# Tuning a minibinder against ribosomal protein bS6

The target is small ribosomal subunit protein bS6 from Eubacteriaceae.

Target sequence: MNSYETIIIFNPELTTEQVGESLEKIKTMISAKGELENVEEWGKRKLAYKIKNKFTEGYYVLVNYKGTNELLADLDHGFKISEDFVRHLTIKKEV

Starting binder: QREITLPNFGDRPFEITRTIQASDDPEANELAAALIARRFSEAAGRAEYAPRIRKAIFAALNAQPSEKGRVRIRAVNEGNRLKIRVERLPQ

Predicted structure:
Amino acid sequence: MNSYETIIIFNPELTTEQVGESLEKIKTMISAKGELENVEEWGKRKLAYKIKNKFTEGYYVLVNYKGTNELLADLDHGFKISEDFVRHLTIKKEV
Amino acid sequence: QREITLPNFGDRPFEITRTIQASDDPEANELAAALIARRFSEAAGRAEYAPRIRKAIFAALNAQPSEKGRVRIRAVNEGNRLKIRVERLPQ
């Protein structure tokens, strides 16, 4: 398994409860096939660039975890099928 | 292949590396630059360096917008200098 960092930008129109529910689903996916290491909520922040649907801010959450390519594919799919997620980015931590 | 050097008067050498898939989306590259710069500045104990590191990484990621692939970003702290190298990997 490899180590990753993923930044998730949630739709800023979600309530705190809705963010929490969506985040728990992501954490559950990670724990099922990998190892969740850390969750850091950055909160609402302005975006460096406009997202194509006119968002100028988003709710940022950083997750650190270990996973396989299968887990990464599952997460990518989960991010794509839900309107809760405006953007995500995954970075591989190399040894 | 791009490198920047910043003074860093730490007494411990270290090395930290991140690999990403380069994107033609500037927002994705900005987010990557911001996160990596935060991690590198924290590792160096120089939080004030994060904006300079972020700008350098972002510029390197977008220097060749037609070139895609994996990018390795590496910081090495030696000799009171923090060196940050951005290298595009072969496909």

All structures and binding outcomes here are computed, not measured.

## The paired strand and the first helix

The first candidate, T17H, is predicted to perform worse than the starting design, which remains the incumbent. T17, in the binder's second strand, forms a backbone hydrogen bond with target E94 and rests against it. Histidine may be too bulky here, but the variant cannot be placed reliably enough to tell.

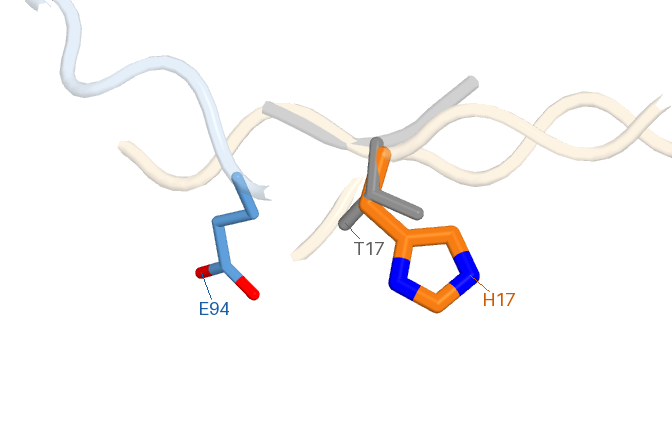
T17H beside target E94, with the old side chain in gray, the new one in orange and the target in blue. Only one of the repeated predictions is pictured each time, with dashes for its possible hydrogen bonds; the text follows the consensus of the predictions, so the two can differ.

The E27D/E30R variant keeps its predicted affinity and is not adopted. In the binder's first helix, E27 hydrogen-bonds to the backbone of target Y49 and lies against Y49 and R87. The shorter aspartate retains only the Y49 packing. Meanwhile, binder position 30 goes from grazing target A48 to leaning on Y49.

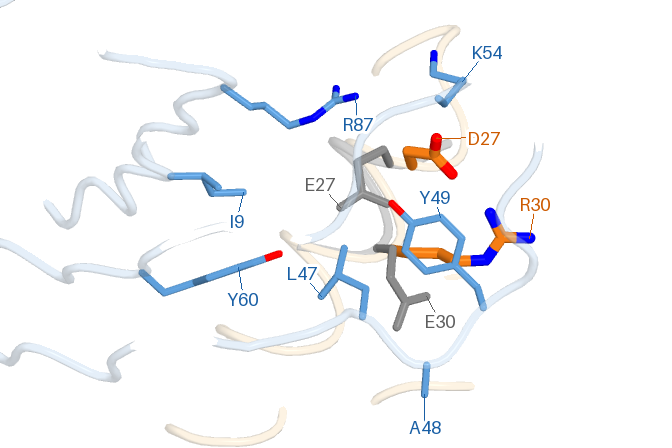
E27D/E30R near target A48, Y49 and R87.

Following L35F/R72L, the binder is expected to bind about as tightly as the incumbent, which stays. Phenylalanine in the first helix meets the same target residues as leucine: E5, I7, W42, L62 and I91. Position 72, in the binder's third strand, only brushes target E94 either way. The larger ring finds no new partners, and binder E27 and L31 lose some packing.

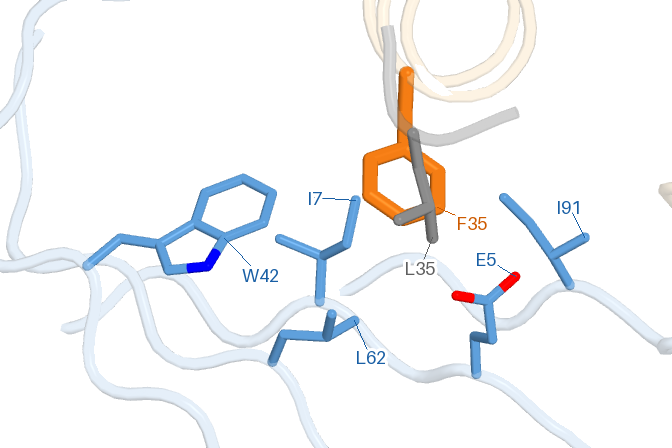
L35F among target E5, I7, W42, L62 and I91.

E27D alone is predicted to perform worse than the incumbent. Its placement is uncertain, though a shorter side chain might miss the backbone of target Y49. Since E27D/E30R holds level, the arginine probably compensates in that pair.

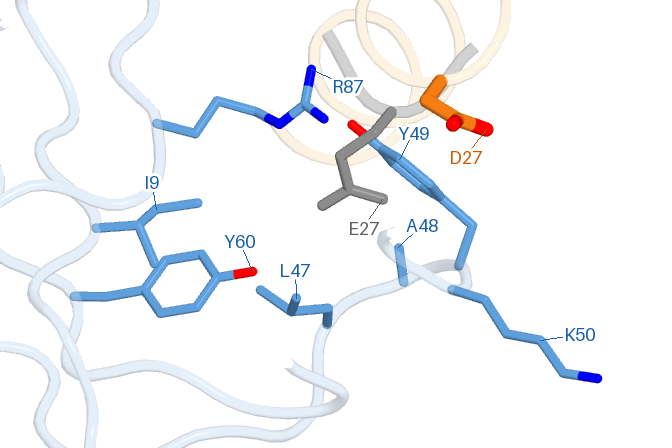
E27D with nearby target residues, including Y49 and R87.

The T19V variant gains a great deal of predicted affinity and becomes the incumbent. This second-strand position keeps its backbone hydrogen bond to target K92 and its packing against E94, while giving up threonine's hydrogen bond to E94. Valine has a similar branched shape, with a methyl replacing the hydroxyl, so it may support the strand while costing less to remove from water. The contacts alone do not explain so large a gain.

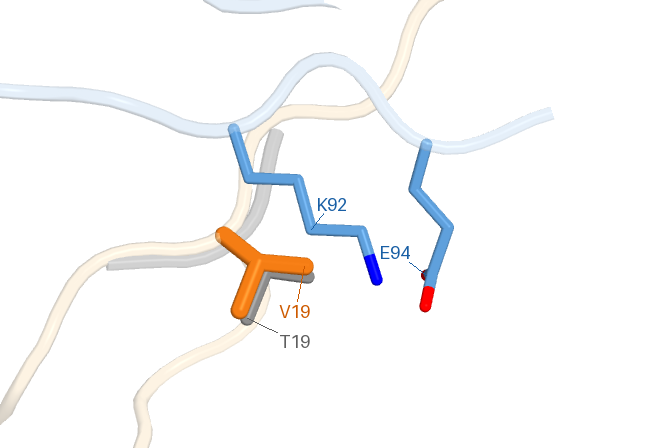
T19V alongside target K92 and E94.

With T17R/V19A, the binder is expected to bind less tightly than the incumbent. The backbone bonds to target E94 and K92 survive, and both new side chains still touch E94. Alanine favors strands less than valine does, which may matter, but either mutation could be responsible.

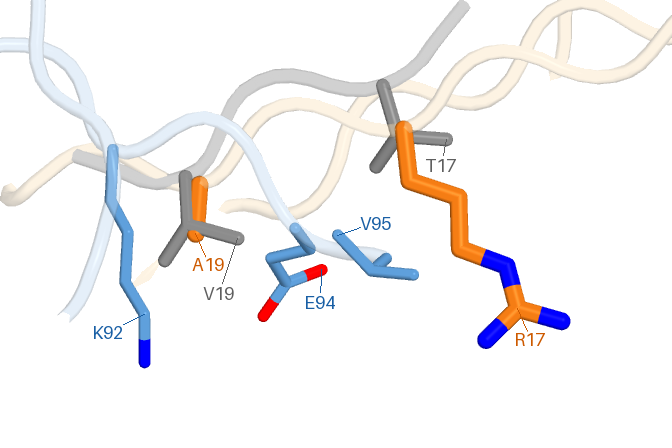
T17R/V19A opposite target K92, E94 and V95.

## Where strand and helix meet the target's sheet

Against the target, T17A/A28L is predicted to perform better than the incumbent, and both mutations carry forward. Binder A17 keeps the backbone bond to target E94 but shifts its packing to V95, whose backbone now hydrogen-bonds with binder R18. In the first helix, L28 reaches target R87, which alanine only skims. A closer strand fit or a better-filled gap under the helix could each contribute.

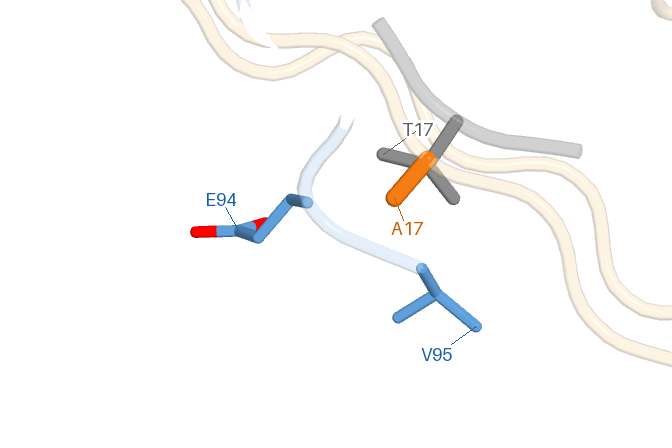
T17A next to target E94 and V95.

The L31A/R39L variant loses much of its predicted affinity. Binder L31 covers a hydrophobic patch of target I7, Y60 and L89, whereas alanine scarcely reaches I7. Farther along the helix, leucine cannot replace the salt bridge from binder R39 to target E5. Packing and charge pairing disappear together, so this candidate cannot separate their costs.

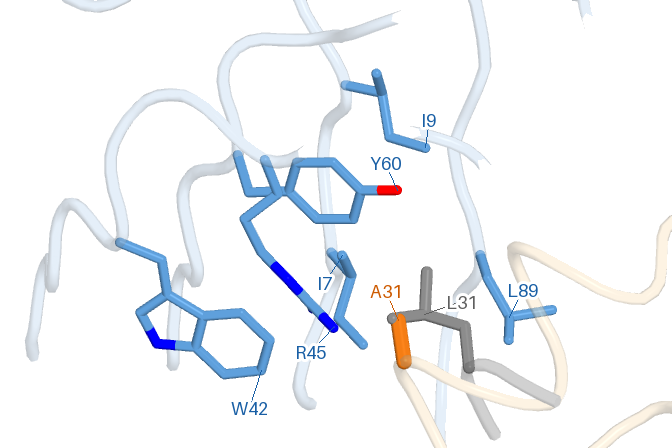
L31A over target residues including I7, Y60 and L89.

Following A17M/P26W, the binder is expected to bind far less tightly. Methionine preserves the backbone bond but lies against target E94 instead of V95, and binder R18 loses its hydrogen bond to V95. At the start of the first helix, tryptophan touches target Y49 just as proline does. Added bulk at either site may disturb the fit.

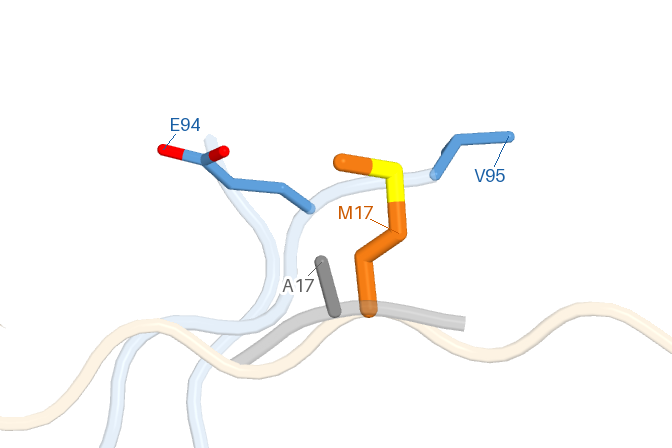
A17M beside target E94 and V95.

A32I/R39K is predicted to perform far worse than the incumbent. In the first helix, isoleucine keeps alanine's contact with target L89, while lysine touches target E5 without arginine's salt bridge. Binder L28 also slips from target R87 to L89. Lysine may lack the necessary reach and geometry despite its charge, or isoleucine may push the helix out of place.

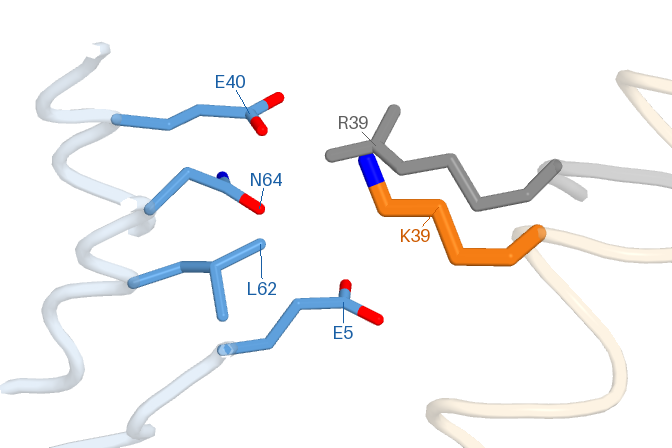
R39K near target E5, E40, L62 and N64.

## The hydrophobic patch and its edges

The L35V variant gains predicted affinity and takes over as incumbent. Valine retains the contacts with target I7, L62 and I91, and trades E5 for W42, a more suitable neighbor for a nonpolar side chain. Binder R39 also gains a salt bridge to target E40. The smaller residue may let the helix settle more comfortably.

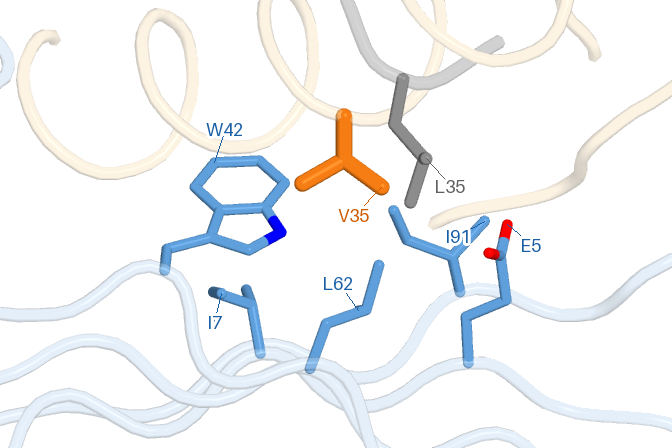
L35V amid target E5, I7, W42, L62 and I91.

After L31A alone, the binder is expected to bind about as tightly as the incumbent, so L31 stays. Alanine keeps target I7 but loses I9, Y60 and L89, perhaps offset by new packing from binder D25, E27 and L28. This points toward R39L as the costlier part of L31A/R39L, although the intervening L35V makes the comparison imperfect.

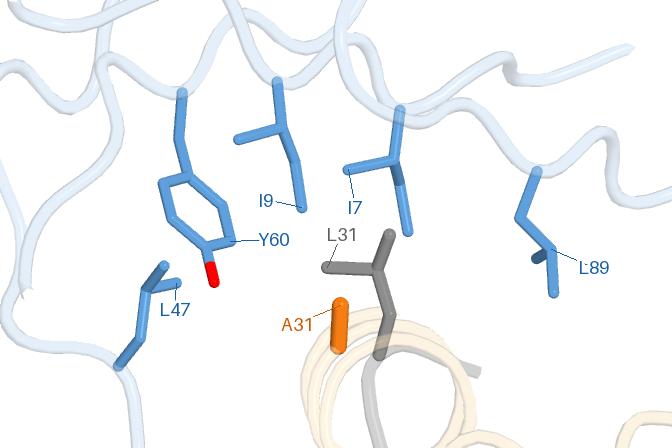
L31A facing target I7, I9, L47, Y60 and L89.

R54Q is predicted to perform on par with the incumbent and is not kept. In the binder's second helix, arginine has no consistent target partner, and glutamine only grazes target A48. A position so peripheral probably has little influence.

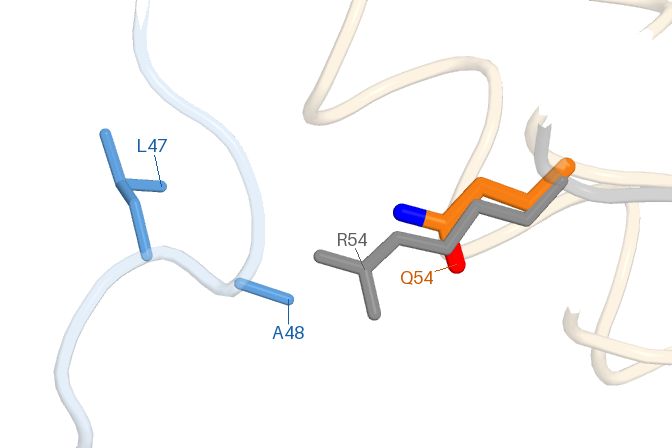
R54Q near target L47 and A48.

The R18F variant loses predicted affinity. On the binder's second strand, both side chains lie against target I91 and K93, but only arginine forms a salt bridge with E5. Phenylalanine removes a positive charge from beside target K93, yet that relief apparently does not repay the lost bridge.

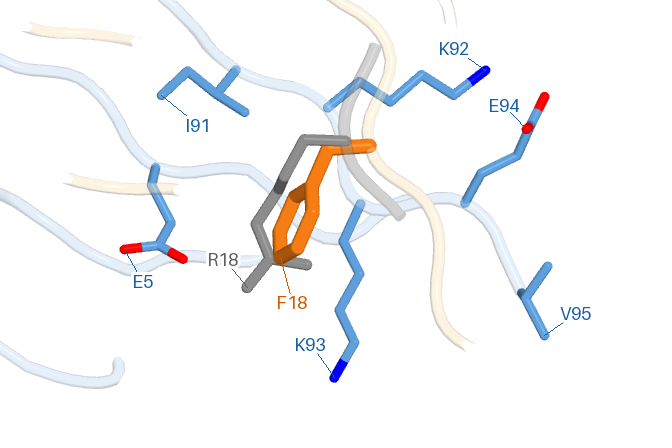
R18F with target residues including E5, I91 and K93.

## The start of the first helix

Following L28Y, the binder is expected to bind about as tightly as the incumbent, which is retained. Tyrosine rests on target L89 where leucine rests on R87, and binder L31 and A32 pick up R87 and L89, respectively. The packing seems to be redistributed without net benefit.

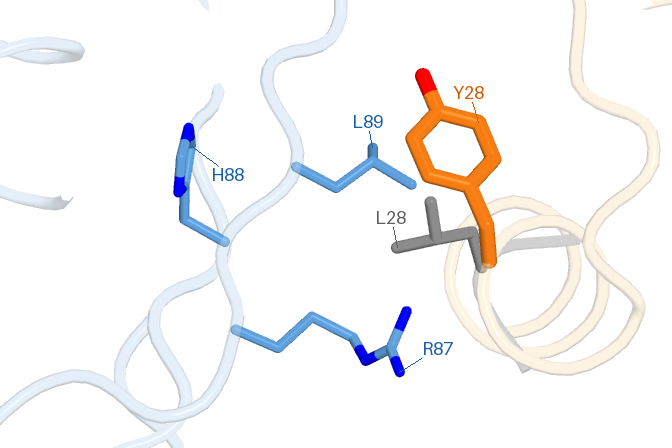
L28Y beside target R87, H88 and L89.

Against the target, P26E/E27Q is predicted to perform better than the incumbent and replaces it. Binder E26 keeps proline's contact with target I51 but not Y49. Binder Q27 exchanges a salt bridge to target R87 for hydrogen bonds to T56 and R87, a role suited to an amide that both donates and accepts. Binder E30 and F58 now reach target I51, and binder K55 reaches Y49. Fuller coverage of this target loop may explain the gain, though neither mutation is tested alone.

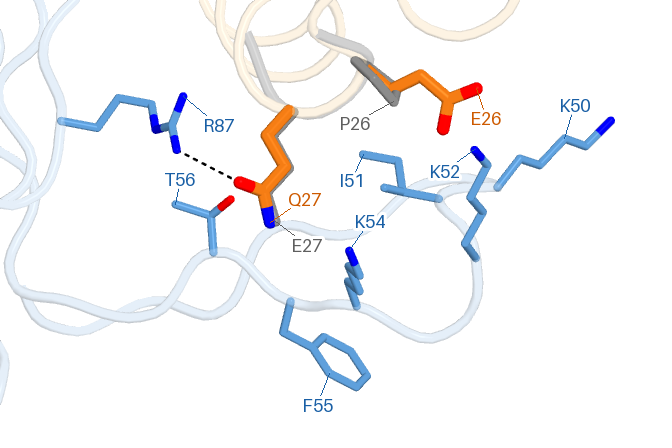
P26E/E27Q near target I51, T56 and R87.

## What bS6 wants from a binder

The best design overall carries T17A/T19V/P26E/E27Q/A28L/L35V. It is predicted to bind far better than the start, and its interface is modelled with confidence.

Final binder: QREITLPNFGDRPFEIARVIQASDDEQLNELAAAVIARRFSEAAGRAEYAPRIRKAIFAALNAQPSEKGRVRIRAVNEGNRLKIRVERLPQ

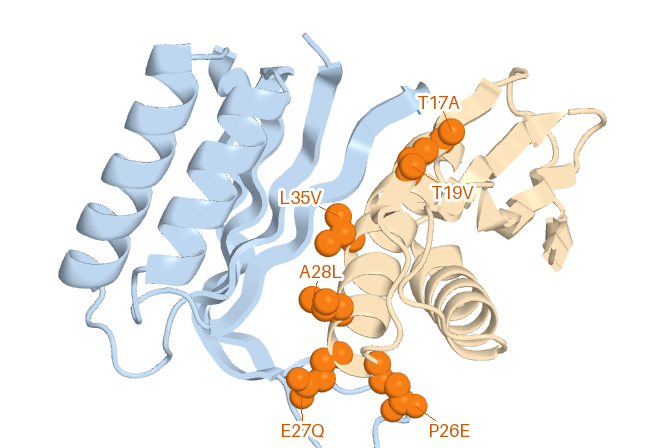
The final complex, with the target in pale blue, the binder in pale orange and side chains that differ from the start as orange spheres.

The predictions favor a binder strand that pairs with the backbone of target K92 and E94. Valine at binder position 19 gives the largest gain from a single mutation, and arginine at 18 supplies a salt bridge to target E5. Binder position 17 appears to prefer a small side chain, although histidine is the only larger one tested alone.

On the binder's first helix, they favor compact, nonpolar valine at 35, over target I7, W42, L62 and I91, and arginine at 39, beside target E5 and E40. Binder positions 28 and 31 are more forgiving: leucine serves at both, with tyrosine tolerated at 28 and alanine at 31. Near target I51, T56 and R87, the favored binder pair is E26 with Q27.

The predictions argue against histidine at binder position 17, phenylalanine at 18 and an uncompensated aspartate at 27. With less certainty, because the evidence comes from paired mutations, they also discourage alanine at 19, bulky residues at 26 or 32, and replacing arginine at 39, even with lysine.